Editing a minibinder against a peptidase propeptide and YPEB domain-containing protein

The starting design is an 87-residue minibinder that lays three strands and their neighboring loops against a peptidase propeptide and YPEB domain-containing protein from Comamonadaceae. All structures and binding changes here are computational predictions, not measurements.

Target sequence: MQKSRIFFGLASAGTLLALATAWMHSALDVTATQADKVMEPTEQETSKSLCGQFHLDLEQFNRKLRGSTSIPIKRWSEYPWLPCYYAARVDGIEYRLRLGGLVEIRGTDDHVREYRHWQD

Starting design: MLKEVYEILKKEFASPEAKKTLGDVDLFLDERNVKESDDGKSIIVHVVAVELSEEEQEKIAEIIKNVLKKNGYGNIEIEVRFWVRNQ

Predicted starting complex, target first:
């Protein structure tokens, strides 16, 4: 009389949960070699002041970009738009860290392909 | 609708009454900061400022909701969100 042969069911369920968890995290594996500050035109003193105080060096840029989290494109509305960002281009793709918490990832056609959130 | 909301807010915050109530507070007001929520059921107004106290934020939020209600937007939810850099 054979007893318990079925033990892989729990291991299979645990593996599926781990894989599902890993698939929910979209880590960005990009390293820029240069990032430049871009100032969009504004006549308002508040935005000039905030943008003037906004500084990222390259190490900070890369750390914040890689640490950013993907957001659904429609949820861009949850973040403010300020008229300055740091930008880098890697393999034809532009990455913008906009003051206010939006990351804009733009392809060669200059369309936003992905939004992410970065912490200032 | 969103451009009309922005223009209402721009006019309100440039008024002598707003300046008397708020004093010398400069807000960054831009039409790109008047947005529709993800589900389309509310208007989100992002208020950007430097050195804005919680009391001033409450006053500003009240002004925004009241002026929009007076101007025909009383039947839509208005979310006021602040992005403030304090020194």
């Amino acid at each position: 009389m054979q007893k318990s042969r079925i033990f892989f069911g729990l291991a299979s369920a645990g593996t599926l949960l781990a894989l599902a968890t890993a698939w929910m995290h979209s880590a960005l594996d990009v390293t820029a070699t240069q990032a430049d500050k871009v100032m969009e035109p504004t006549e308002q003193e508040t935005s000039k002041s905030l943008c003037g105080q906004f500084h990222l060096d390259l190490e900070q840029f890369n750390r914040k970009l890689r640490g950013s989290t993907s957001i659904p494109i429609k949820r861009w509305s949850e973040y403010p738009w300020l008229p300055c960002y740091y930008a880098a281009r890697v393999d034809g793709i532009e990455y913008r860290l906009r003051l206010g918490g939006l990351v804009e990832i733009r392809g060669t056609d200059d369309h936003v392909r992905e939004y992410r959130h970065w912490q200032d | 609708m969103l451009k009309e909301v922005y223009e209402i807010l721009k006019k309100e915050f440039a008024s002598p009454e707003a300046k008397k109530t708020l004093g010398d507070v400069d807000l960054f007001l831009d039409e790109r900061n008047v947005k529709e929520s993800d589900d389309g059921k509310s208007i989100i107004v992002h208020v950007v400022a430097v050195e804005l106290s919680e009391e001033e934020q409450e006053k500003i939020a009240e002004i925004i909701k009241n002026v929009l209600k007076k101007n025909g937007y009383g039947n839509i939810e208005i979310e006021v969100r602040f992005w403030v850099r304090n020194q």

The binder's K35, E36 and H46 hydrogen-bond to the target around S77 and Y79, while its W83 rests on a nonpolar patch of target L50, P80, L82, L99 and G100. A binder loop carrying F28, R32 and N33 covers target Q44, W81 and P83. Each variant is compared with the parent sequence, the best design so far, and its edits carry forward only where stated.

The short version for R32V: likely much worse binding. Arginine forms a salt bridge with target E40 and lies against target W81. Valine touches target W76 and W81 but cannot pair with a charge, and it may also cover the W81 ring less well than arginine's long, flat-tipped side chain.

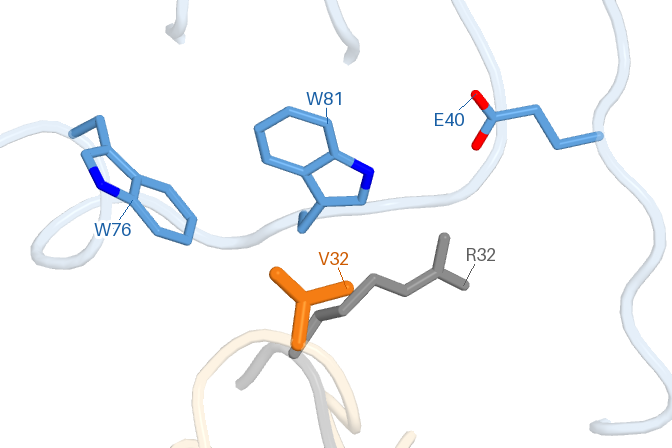
R32V beside target E40, W76 and W81, with the old side chain gray, the new one orange and target residues blue. Only one of the repeated predictions is pictured each time, with dashes for its possible hydrogen bonds; only those that persist from model to model count as bonds in the text.

For the binder carrying R85K, predicted association is on par with the parent sequence. Lysine keeps the contact with target L50 but gives up the salt bridge to target D120, suggesting that this charge pair adds little.

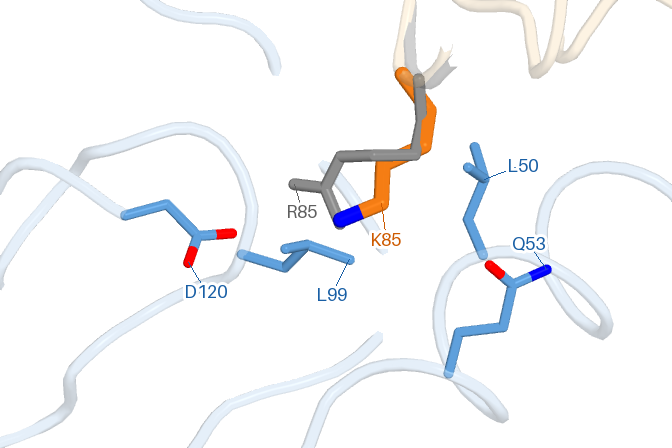
R85K with target L50, Q53, L99 and D120.

If L27R and K35L are introduced, the computed verdict is impaired binding. Binder position 27 only grazes the target either way. Leucine at 35 still meets target W76 and S77 but cannot hydrogen-bond to the target Y79 backbone. Binder F28 also loses target Q44, S47 and P83, so the cost may have several sources.

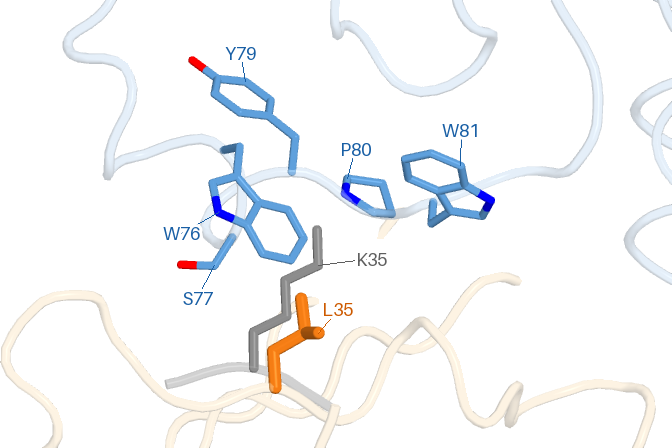
K35L with target W76, S77 and Y79.

The short version for H46Q with R81L: likely worse binding. Histidine hydrogen-bonds to the target S77 backbone and lies along target E78, Y79 and P80, whereas glutamine keeps only P80. Binder position 81 loses just a glancing contact with target E78, making the histidine the likelier cause, though neither edit is isolated.

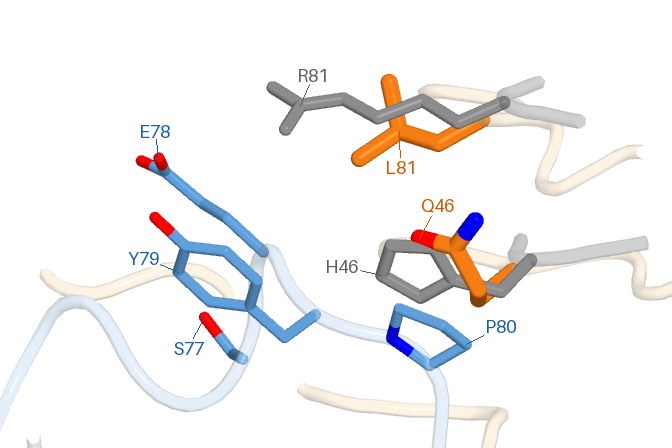
H46Q and R81L with target S77, E78, Y79 and P80.

With I44T and W83N, predicted association is strongly disfavored relative to the parent sequence. Binder I44 only brushes target S77, but tryptophan spans the nonpolar patch, of which asparagine reaches only target P80. Leaving that surface uncovered probably explains much of the loss.

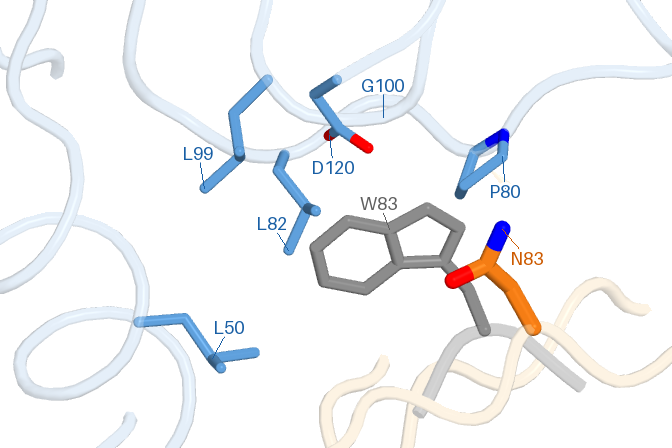
W83N with target L50, P80, L82, L99 and G100.

If K35F and H46Y are introduced, the expected result is severe impairment. Phenylalanine loses target W76 and the hydrogen bond to target Y79. Tyrosine stays against target E78 through P80 but loses the bond to target S77. Bulky rings seem a poor exchange for polar groups that fit this backbone.

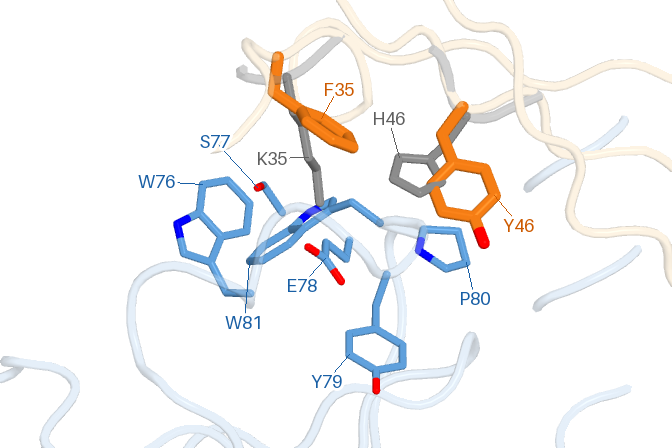
K35F and H46Y with target W76 through W81.

The short version for D38S: likely better binding. Both side chains sit against target K74 and R75, so the contacts do not explain the gain. An acidic residue is not automatically the best neighbor for basic ones. D38S joins the parent sequence.

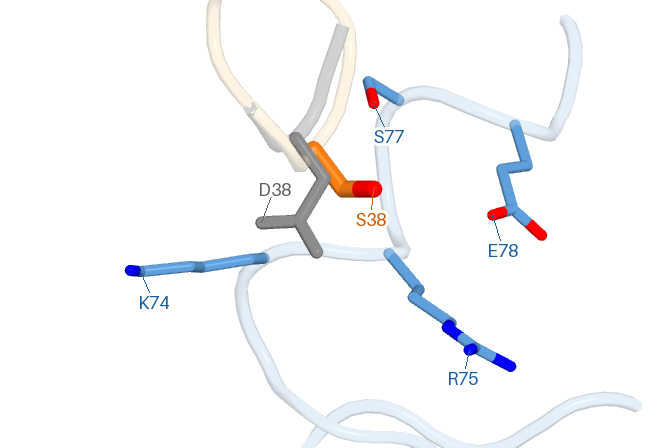
D38S with target K74, R75, S77 and E78.

For the binder carrying D30H and R85P, modelled association is favored over the parent sequence. Histidine, like aspartate, touches target W81, and its ring may suit the tryptophan better. Proline keeps target L50, drops the salt bridge to target D120 and may stiffen its loop. The credit cannot be divided, and both edits carry forward.

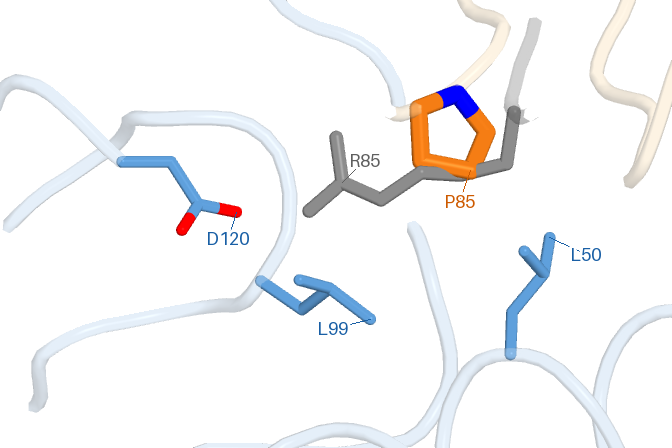
R85P with target L50, L99 and D120.

If F28Y is introduced, the predicted verdict is impairment. The ring keeps target Q44, T46, S47 and P83 but trades W81 for L82, and binder H30 also loses target W81. The added hydroxyl may shift how this loop sits.

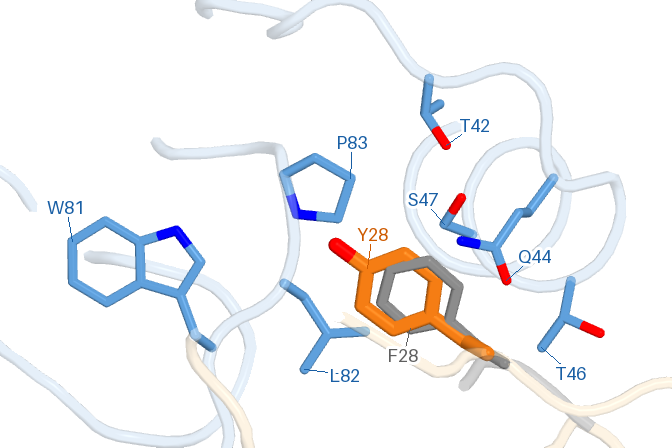
F28Y with target Q44, T46, S47, W81, L82 and P83.

The short version for R32Y with E36I: likely no change. In this parent, binder R32 leans on target W81 without the earlier salt bridge, and tyrosine's flat ring preserves that contact. Binder position 36 bonds to target S77 through its backbone, which isoleucine also does.

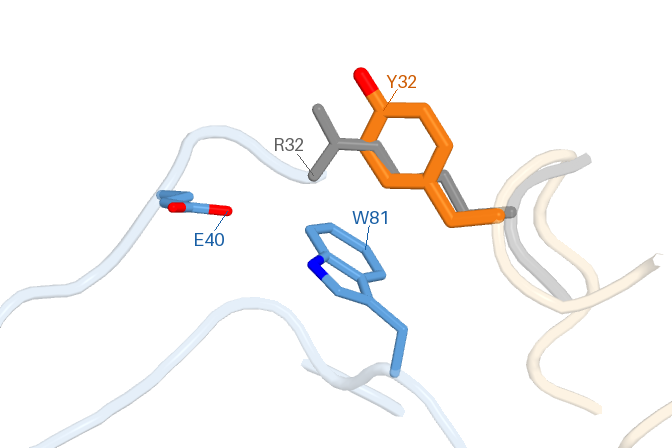
R32Y with target E40 and W81.

With K35Q and R81K, computed association is level with the parent sequence. Glutamine stays against target W76 and S77 but loses the bond to target Y79. The new lysine bonds to the target E78 backbone, and binder S38 and I44 also engage that glutamate, perhaps compensating.

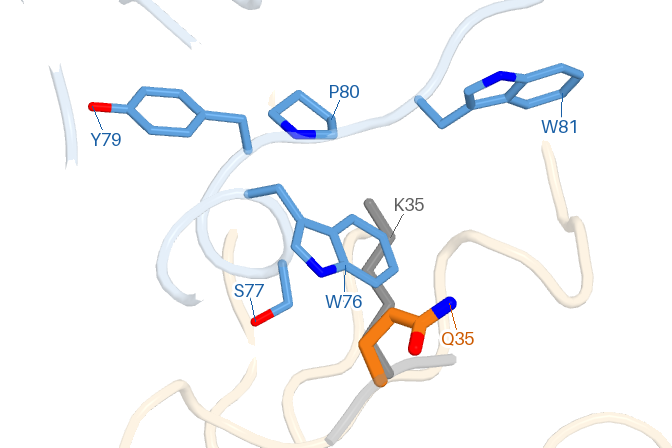
K35Q with target W76, S77 and Y79.

If E79K and R81K are introduced, binding is expected to stay about the same. Binder position 79 has no lasting target contact with either charge. At binder position 81, contact with target E78 becomes a hydrogen bond to its backbone, apparently an even trade.

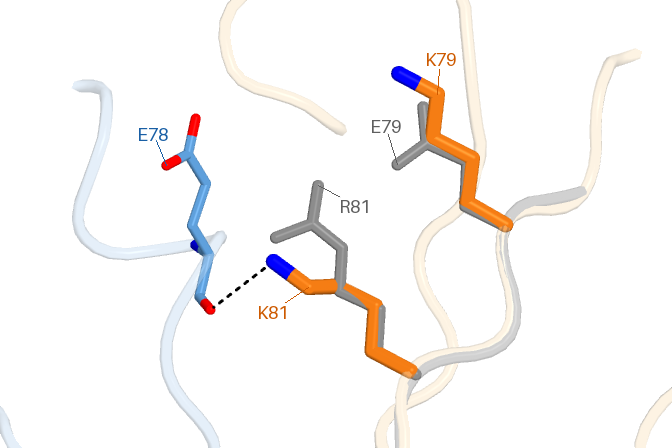
E79K and R81K with target E78.

The short version for H30I with E36V: likely much worse binding. Valine retains the backbone bond to target S77, but isoleucine scarcely reaches target W81, and binder F28 loses that tryptophan too. This points toward position 30, without isolating it.

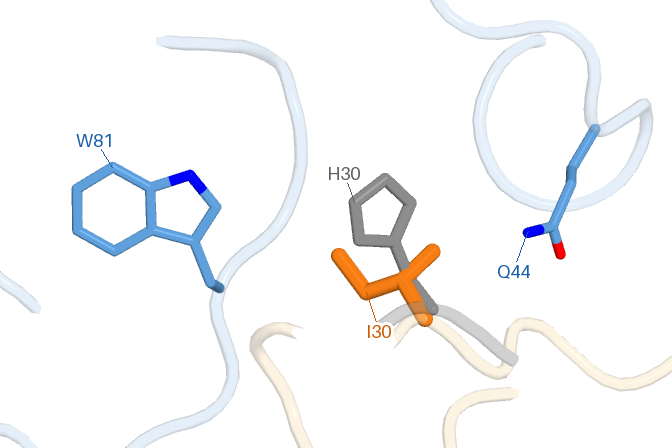
H30I with target Q44 and W81.

For the binder carrying K35N and W83M, predicted association roughly matches the parent sequence. Asparagine bonds to the target backbone at S77 instead of Y79. Methionine loses target L50 and G100 but still covers P80, L82 and L99, suggesting that a long nonpolar chain can stand in for the ring.

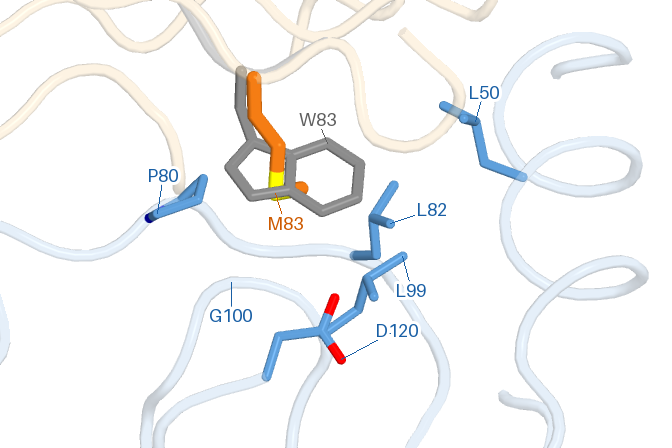
W83M with target L50, P80, L82, L99 and G100.

If R32L and R81W are introduced, the modelled verdict is weaker binding. Leucine touches target W76 and W81, as valine did, and the new tryptophan keeps target E78. However, binder F28 and H30 come off target W81, and binder H46 loses its bond to target S77. These indirect losses may outweigh the hydrogen bonds gained elsewhere.

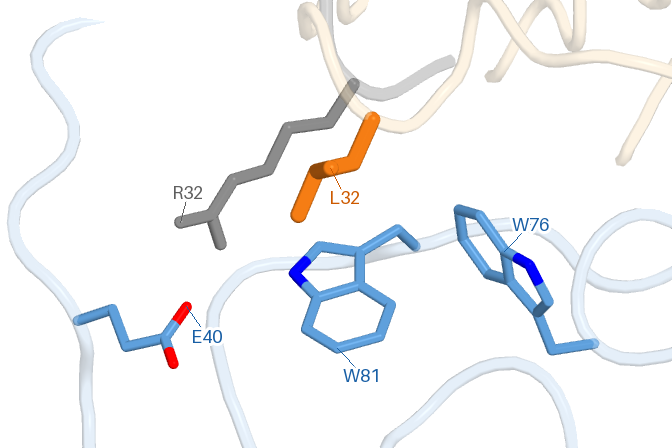
R32L with target E40, W76 and W81.

The short version for V50L: likely no change. The longer side chain keeps target L50 and adds target S49, an extra contact that brings no apparent benefit.

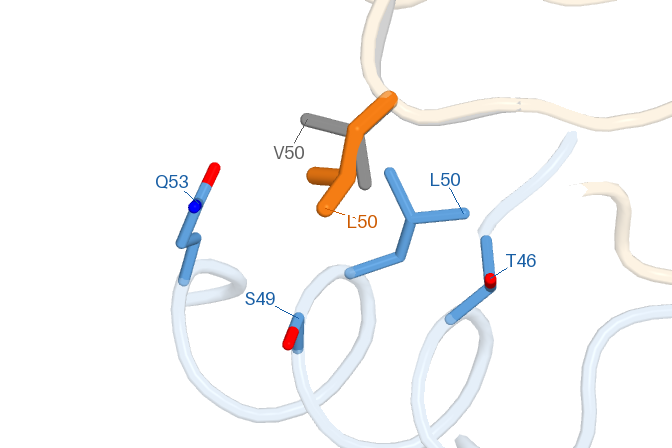
Binder V50L with target T46, S49, L50 and Q53.

With H46N and A49K, predicted association falls far below that of the parent sequence. Asparagine, like glutamine earlier, keeps only target P80 and loses the bond to target S77. Binder position 49 hardly meets the target either way, so histidine's loss is the more visible explanation, though the lysine could also disturb the binder.

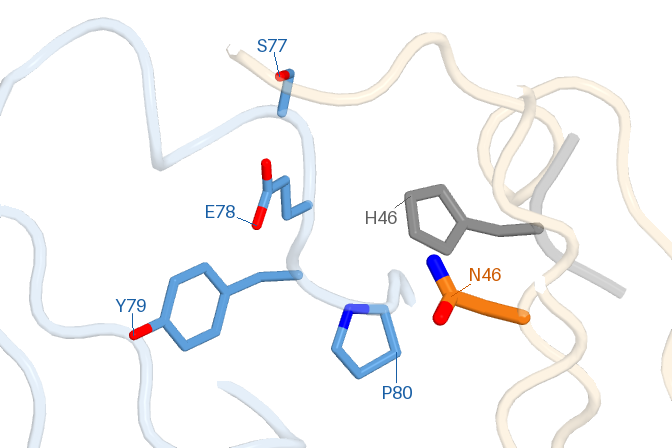
H46N with target S77, E78, Y79 and P80.

The best design overall carries D30H, D38S and R85P. It is predicted to bind better than the start, with a confidently modelled interface.

Final design: MLKEVYEILKKEFASPEAKKTLGDVDLFLHERNVKESSDGKSIIVHVVAVELSEEEQEKIAEIIKNVLKKNGYGNIEIEVRFWVPNQ

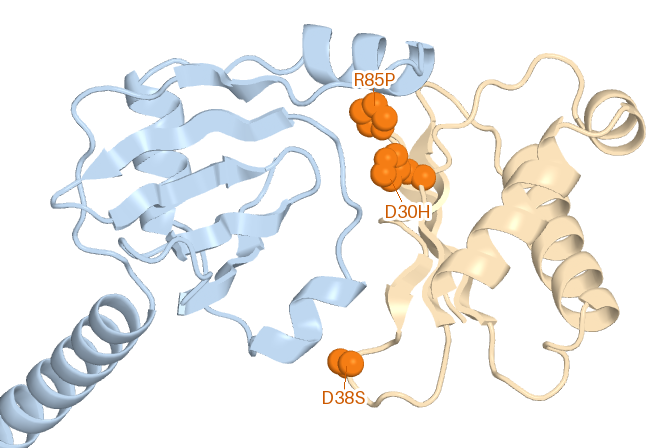
The final complex, with the target pale blue, the binder pale orange and the side chains from D30H, D38S and R85P as orange spheres.

The predictions favor a binder that follows the target from W76 to P83 with both polar and nonpolar contacts. Along the target backbone at S77 to Y79, they favor histidine at binder position 46 and a polar residue such as lysine, glutamine or asparagine at 35. Over target P80, L82 and L99, they favor a large nonpolar residue at binder position 83, either tryptophan or methionine. Around target W81, flat groups fare best: phenylalanine at binder position 28, histidine at 30, and arginine or tyrosine at 32. Serine is preferred to aspartate at binder position 38, and 85 needs no salt bridge.

The predictions argue against replacing binder H46, and against aliphatic residues at 30 or 32, tyrosine at 28, nonpolar residues at 35 and a small polar residue at 83. The preferences at 30, 35, 46 and 83 rest on paired edits and are therefore less certain.